# Designing a minibinder against a DUF5348 protein

A phenylalanine sits in a loop of the DUF5348 domain-containing protein from Paenibacillus, between a glycine and a proline. That loop, neighbouring strands and an acidic helical patch formed the site for a 73-residue helical minibinder.

Target sequence: MTKDTMLQELLNLEVQLKEITHGLRQIEDTWSDHFDPADPDDMYLCSTFAKVEDKLSAVRRLIQGIGAQVIAQGTLIKNADGQYAIGNTGIMLTAGSAVEVLFRSSEQDAEWIESGVELCGEEYTLTGFPRLDLEGLTVRVKQYPSE

Starting binder: MRYSLREYRKRYARFEDMLAITARLIQKAERNGKAGSKLGKQLRENYAEYARRFGRFKVEMEADLAERAAARQ

Co-folded model of the target and the binder:
């Protein structure tokens, strides 16, 4: 088993998980057709299906991230108009984009952290990092498939 | 706007994940002697702000879910 073979197996699994998670969402959206609210066993199953869907959707997101195409990568530079350019790519950050941020705590300790681009008023921020200065951060923009 | 129950669960999990990630990044900065750096200070300020946002999110979510439950009575 190689990392490339395992990646392919995960990408194949994601295809199967898509159908399962869509089915679980459908059942949840029409729960009263399937579950008796007075039956504690039915309600246990109903809540468990929702938990399974949450976890499988999180797994799907992780697999999609591994396979997602990097559209642009570089160091953020703030322009005079308040937008952030991604290095010399000619691409700007846009609200709603999925991005990863490289956090380097030492020469030997760096990791990519999943985030997203938000526009709060006229200020761009990163999901989960509302107080982080964006200029100088190394980022990469990824394209995720639609749900 | 009010969210579906599924959307509340997704957002709740996202808050938890990002706070855990930020805490880990703070610990890495401390281990590497960078707690007093600009990044180390920003990470701690960031954790506090995001935790405050999570607190507000939970209050709003609990109020909405309680209102929905009362409406079914």
């Amino acid at each position: 088993m190689t990392k490339d073979t395992m990646l392919q197996e995960l990408l194949n699994l994601e295809v199967q998980l898509k159908e399962i998670t869509h089915g679980l969402r459908q059942i949840e959206d029409t729960w009263s057709d399937h579950f008796d609210p007075a039956d504690p066993d039915d309600m246990y199953l109903c809540s468990t299906f929702a938990k399974v869907e949450d976890k499988l959707s999180a797994v799907r997101r992780l697999i999609q991230g591994i396979g997602a195409q990097v559209i642009a990568q570089g160091t953020l530079i703030k322009n005079a108009d308040g937008q952030y350019a991604i290095g010399n790519t000619g691409i700007m950050l846009t609200a709603g984009s999925a991005v990863e941020v490289l956090f380097r705590s030492s020469e030997q300790d760096a990791e990519w952290i999943e985030s997203g681009v938000e526009l709060c008023g006229e200020e761009y921020t990163l999901t989960g990092f509302p107080r982080l200065d964006l200029e100088g951060l190394t980022v990469r923009v990824k394209q995720y498939p639609s749900e | 706007m009010r969210y579906s129950l599924r959307e509340y669960r997704k957002r709740y999990a996202r808050f938890e994940d990002m706070l855990a990630i930020t805490a880990r990044l703070i610990q890495k900065a401390e281990r590497n002697g960078k707690a007093g750096s600009k990044l180390g200070k920003q990470l701690r300020e960031n954790y506090a702000e995001y935790a405050r946002r999570f607190g507000r999110f939970k209050v709003e979510m609990e109020a909405d879910l309680a209102e929905r439950a009362a409406a079914r009575q």

All structures and outcomes here were computed by a prediction model, and none was measured in an assay. Replacements always refer to the binder, and the residues they touch belong to the target.

## The acidic patch and the strand face

The first variant was Arg6Tyr + Arg24Leu, both in helix 1. Arg6 had formed salt bridges with the target's Glu28 and Asp29, and Arg24 with Glu111. My guess from the prediction is that the pair weakened binding. Tyr6 hydrogen-bonded to Glu53, while Leu24 found no steady partner. Neutral side chains probably could not make up for the lost charge pairing.

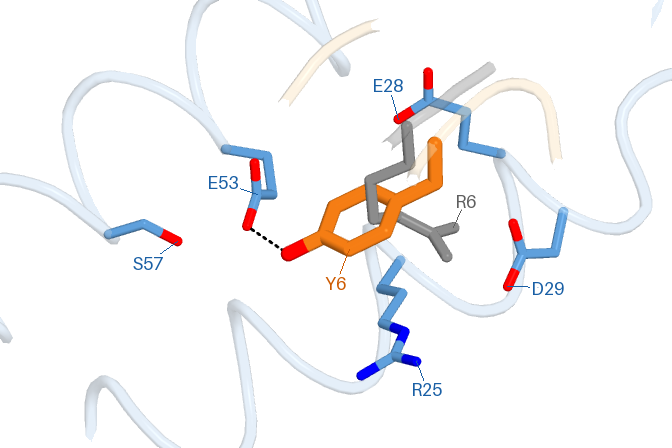
Arg6Tyr near target Arg25, Glu28, Asp29 and Glu53, with the old side chain gray, the new one orange and target residues blue. These views use one predicted model apiece and draw its polar contacts as dashes; the discussion ignores those that don't recur across predictions.

Next came Leu25Tyr + Leu43Ile. Leu25 had rested against the target's Phe103, Glu111 and Phe129, while Leu43, in helix 2, grazed Phe103. Predicted affinity turned out far lower. The model could not place the binder reliably, leaving no contacts to explain why, though tyrosine may have been too bulky.

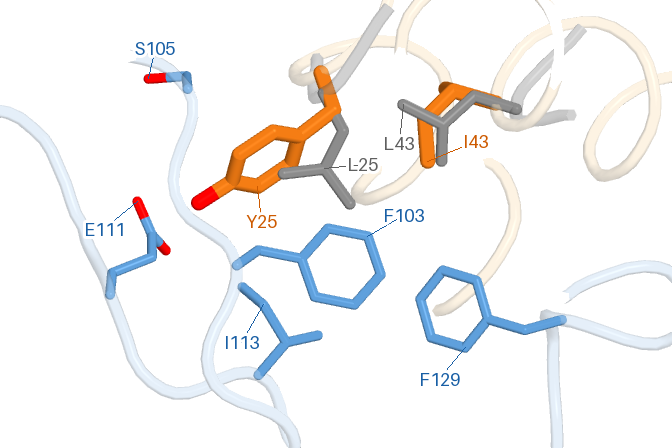
Leu25Tyr + Leu43Ile with target Phe103, Glu111 and Phe129.

In Ala29Phe + Glu49Val, the alanine had just reached the target's Ser105, and the glutamate lay against Pro130 and Arg131. For this variant, modelled binding improved, making it the running best. Phe29 covered Arg104 and Ser105, and Val49 stayed on Arg131. Added packing may have helped, though neither replacement was tested alone.

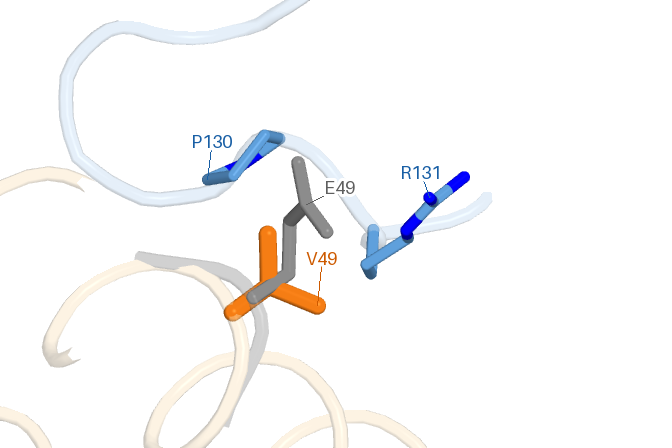
Glu49Val beside target Pro130 and Arg131.

Arg9Tyr + Arg24Gln replaced arginines paired with the target's Glu28 and Asp54, and with Glu111, respectively. Per the model, it probably lowered affinity. Tyr9 leaned on Lys51, Gln24 had no lasting contact, and the binder's Arg6 lost its bridge to Asp29. The acidic patch seemed to need positive partners.

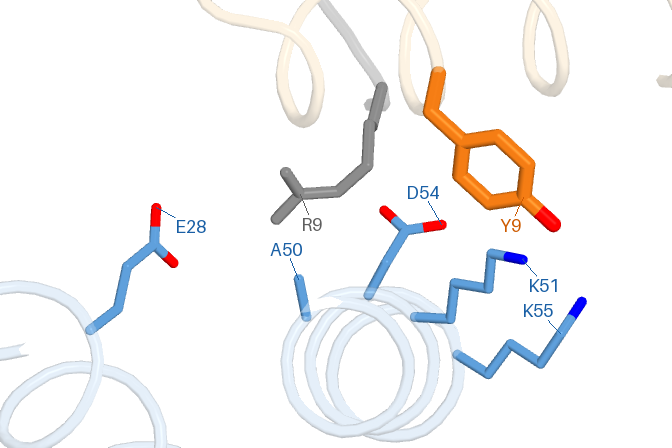
Arg9Tyr among target Glu28, Lys51 and Asp54.

## Helix 2 and the helical patch

Lys10Arg + Leu43Arg changed a lysine with no steady partner and a leucine resting on the target's Phe103. The prediction suggested that binding stayed about the same, so the running best stood. Arg10 remained free, and Arg43 still lay against Phe103, perhaps using its hydrocarbon stem much as leucine would.

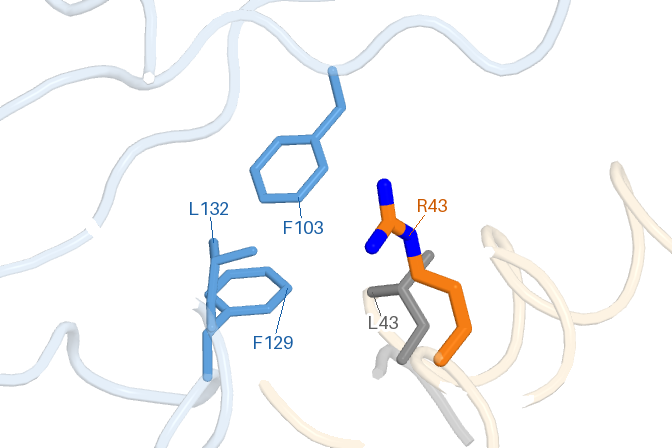
Leu43Arg near target Phe103, Phe129 and Leu132.

Arg9Tyr + Leu39Trp again replaced the arginine bridging to Glu28 and Asp54, along with a leucine touching the target's Phe103 and Leu132. Computed affinity came out lower. Trp39 left Phe103 and lay against Leu132, Asp133 and Leu137. Tyr9 touched Lys51 and Asp54 without a salt bridge, which could explain the decline whatever the tryptophan did.

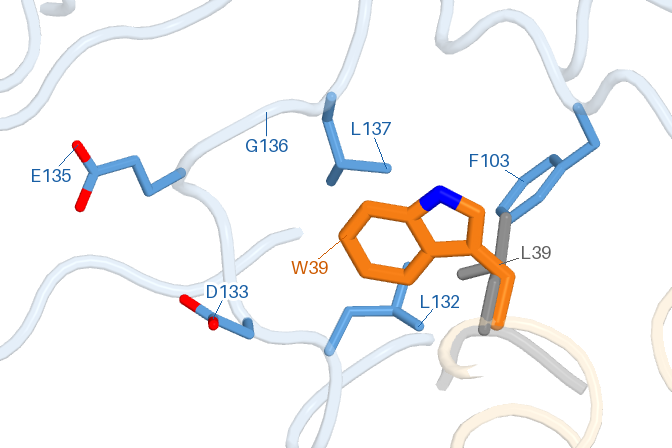
Leu39Trp with target Phe103, Leu132, Asp133 and Leu137.

Arg6Leu + Asn46Leu replaced the arginine paired with Glu28 and Asp29, and an asparagine hydrogen-bonded to the target backbone at Gly128 and Arg131. Predicted binding deteriorated. Leu6 lost contact, and the binder's Arg9 lost its salt bridges too. Leu46 touched Phe129 and Pro130, but its side chain cannot hydrogen-bond, so either position could have been responsible.

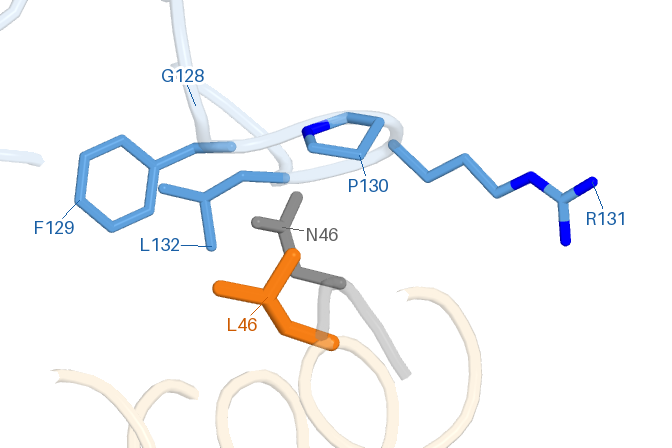
Asn46Leu against the target loop from Gly128 to Leu132.

## Charges across the interface

Lys28Glu + Glu45Lys reversed two charges. Lys28 had bridged to the target's Asp109 and Glu111, and Glu45 to Arg131. Per the model, affinity hardly changed, and the variant was not kept. Glu28 on the binder now sat near the like-charged Glu111, and Lys45 only brushed Arg131. The contacts do not explain this tolerance, though exposed salt bridges often contribute little.

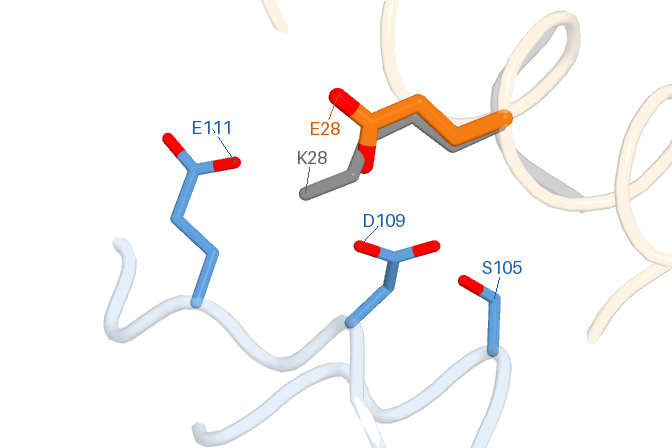
Lys28Glu near target Ser105, Asp109 and Glu111.

Arg6Tyr + Arg9Met replaced both arginines engaging the target's Glu28, Asp29 and Asp54. Going by the prediction, I would guess it weakened binding. Tyr6 touched Glu28 and Ala50, and Met9 touched Ser47 and Ala50. The binder's Lys10 and Arg14 picked up bridges to Glu53 and Asp54, apparently without making up the loss.

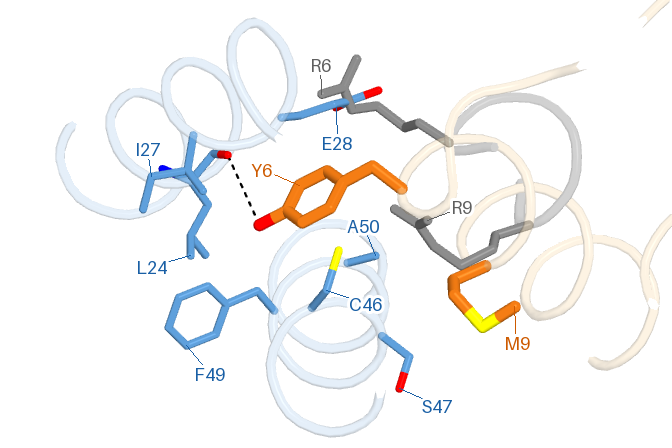
Arg6Tyr + Arg9Met near target Glu28, Ser47 and Ala50.

Ile21Phe + Lys28Gly altered an isoleucine lying on the target's Ile113 and the lysine paired with Asp109 and Glu111. Predicted affinity turned out lower. Phe21 kept the Ile113 contact, while Gly28 made only glancing ones. Since glutamate had been tolerated at 28, lost charge is an unconvincing explanation; glycine may have loosened the helix, or the ring fitted poorly.

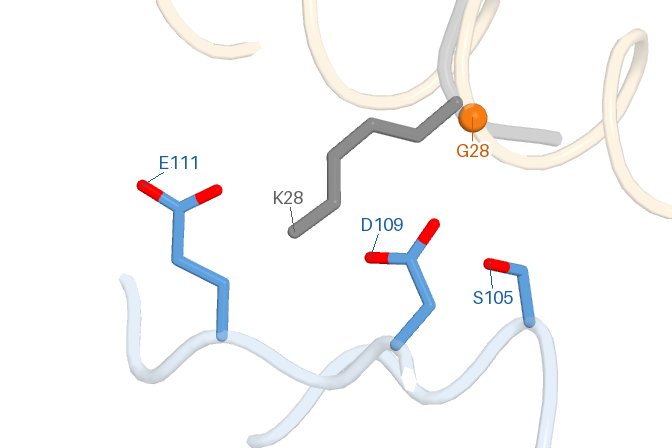
Lys28Gly beside target Ser105, Asp109 and Glu111.

Ala13Arg + Arg31His changed two helix 1 residues with no steady target contact. For this variant, modelled binding improved, and it became the running best. Arg13 reached Ala58 and took over the Asp54 salt bridge from the binder's Arg9, while His31 stayed free. Another positive charge at the acidic patch is a plausible, unproven reason.

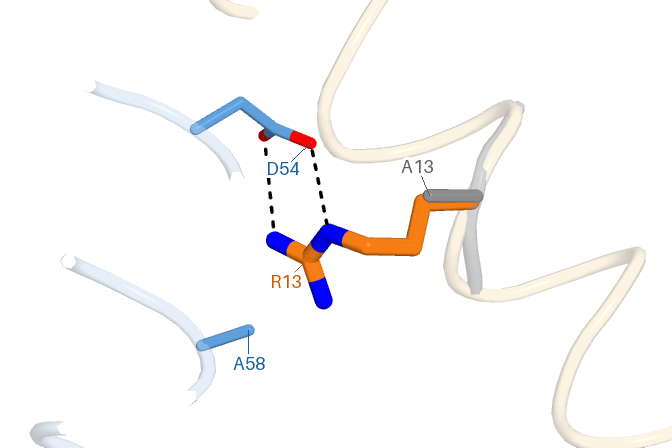
Ala13Arg with target Asp54 and Ala58.

## Where the strands meet the loop

In Thr22Phe + Leu25Trp, the threonine had skimmed the target's Gly128 and Phe129, and the leucine sat on Phe103 and Phe129. Per the model, affinity dropped sharply. Phe22 pressed against the loop, while Trp25 left Phe129 and spread along the strands, including Phe103, Glu111 and Ile113. The binder's Asn32 lost its hydrogen bond to Asp109, suggesting that the added bulk disturbed the fit.

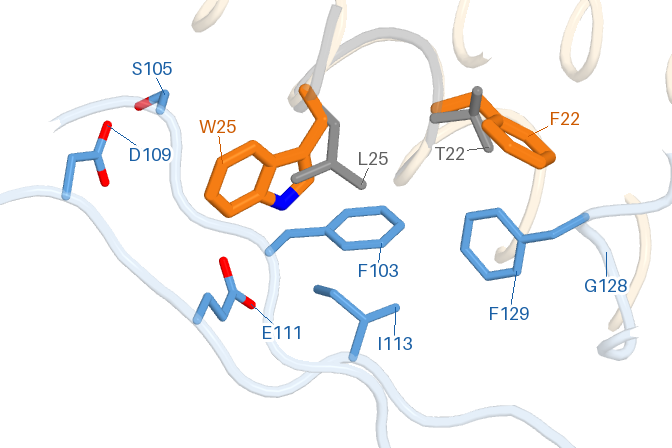
Thr22Phe + Leu25Trp with target Phe103, Glu111, Ile113, Gly128 and Phe129.

Asn46Ser + Arg53Gln replaced the asparagine bonded to the target backbone at Gly128 and Arg131, and an arginine resting on Pro130. My reading of the prediction is that it strengthened binding, giving a new running best. Ser46 kept the Arg131 backbone bond, Gln53 only grazed Pro130, and the binder's Thr22 now bonded to the Gly128 backbone. Smaller polar residues may have let the loop settle more snugly.

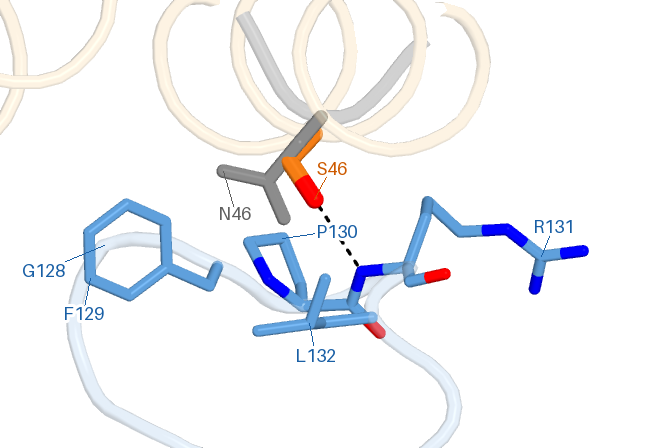
Asn46Ser against target Gly128, Phe129, Pro130 and Arg131.

Arg9Lys + Leu25Phe changed an arginine bridging to the target's Glu28 and a leucine nestled among Phe103, Glu111, Ile113 and Phe129. Computed affinity was lower. Lys9 lost the bridge and only brushed Asp54, so charge alone seemed insufficient. Phe25, like tryptophan before it, lost Phe129, suggesting that rings suited this spot poorly.

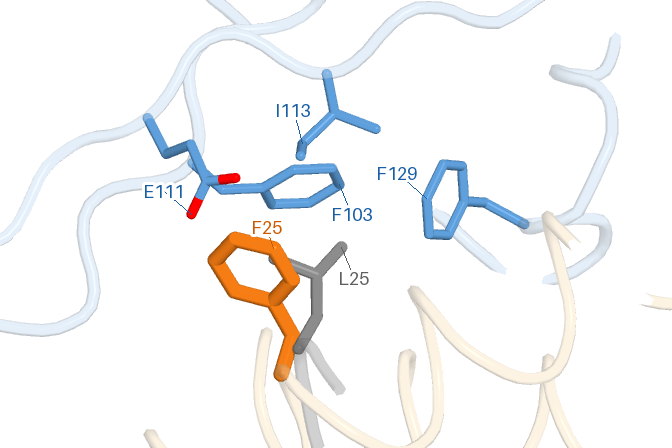
Leu25Phe among target Phe103, Glu111, Ile113 and Phe129.

Arg13Ala + Phe29Leu revisited two adopted residues, the arginine on the target's Asp54 and Ala58 and the phenylalanine on Arg104 and Ser105. Modelled binding persisted about unchanged, and the running best stayed. Ala13 lost contact, but the binder's Arg9 reclaimed Asp54, and Leu29 still touched Ser105. Those substitutes may have sufficed, so neither Arg13 nor Phe29 looked essential.

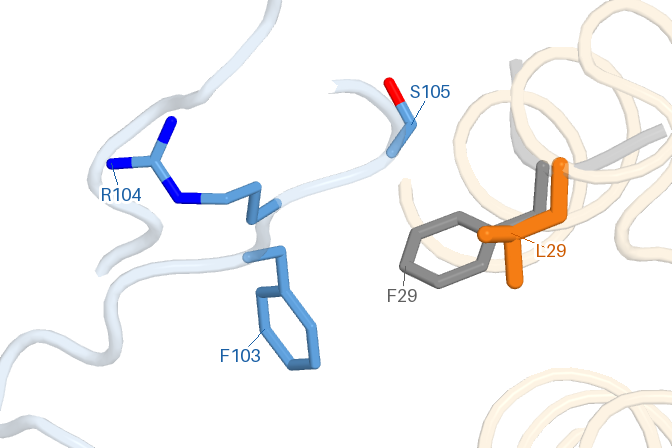
Phe29Leu near target Phe103, Arg104 and Ser105.

Ile21Glu + Arg24Tyr replaced the isoleucine on the target's Ile113 and the arginine paired with Glu111. Per the model, it probably left affinity about the same, and it was not adopted. Glu21 still touched Ile113, and Tyr24 hydrogen-bonded to Glu111, perhaps standing in for the salt bridge as leucine and glutamine had not.

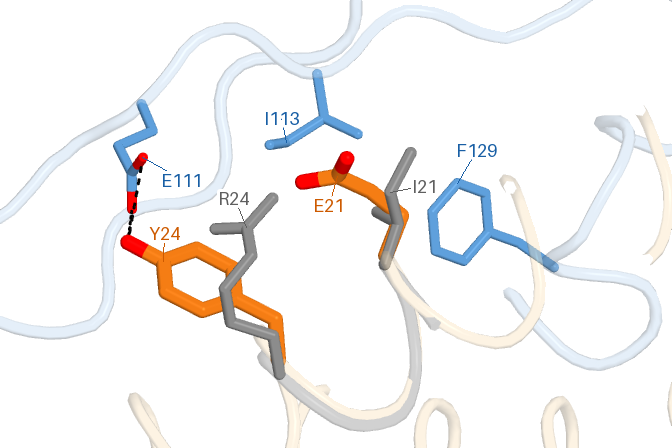
Ile21Glu + Arg24Tyr with target Glu111, Ile113 and Phe129.

## What this target wants

The best design carried Ala13Arg + Ala29Phe + Arg31His + Asn46Ser + Glu49Val + Arg53Gln. It was predicted to bind far better than the start, with a confidently modelled interface.

Final binder: MRYSLREYRKRYRRFEDMLAITARLIQKFEHNGKAGSKLGKQLRESYAVYARQFGRFKVEMEADLAERAAARQ

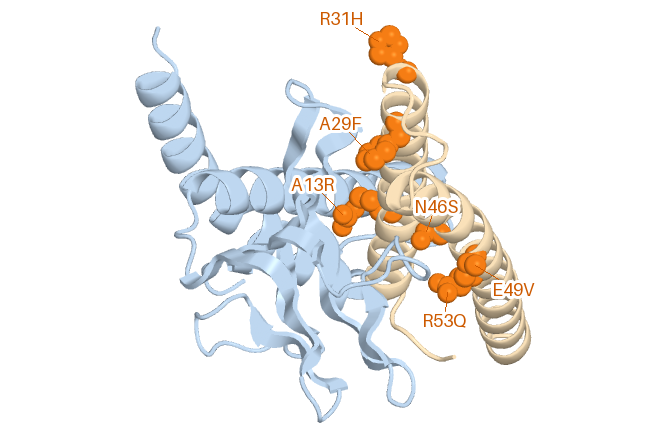
The final complex, with the target pale blue, the binder pale orange and side chains that differ from the start as orange spheres.

Because replacements came in pairs, the advice for any single position is an inference. The predictions favored arginine at binder positions 6 and 9, facing the target's Glu28 and Asp29, with Arg9 or Arg13 serving Asp54. They favored leucine at 25, between the target's Phe103 and Phe129, supported by Leu39. Along the loop, they favored small polar residues, Thr22 and Ser46, that could bond to its backbone.

Elsewhere the predictions were more permissive: binder position 29 took phenylalanine or leucine, 24 took arginine or tyrosine against the target's Glu111, and 28 and 45 tolerated a joint charge reversal. They argued against glycine at 28, though tentatively, and most consistently against aromatic rings at 25 or giving up either Arg6 or Arg9.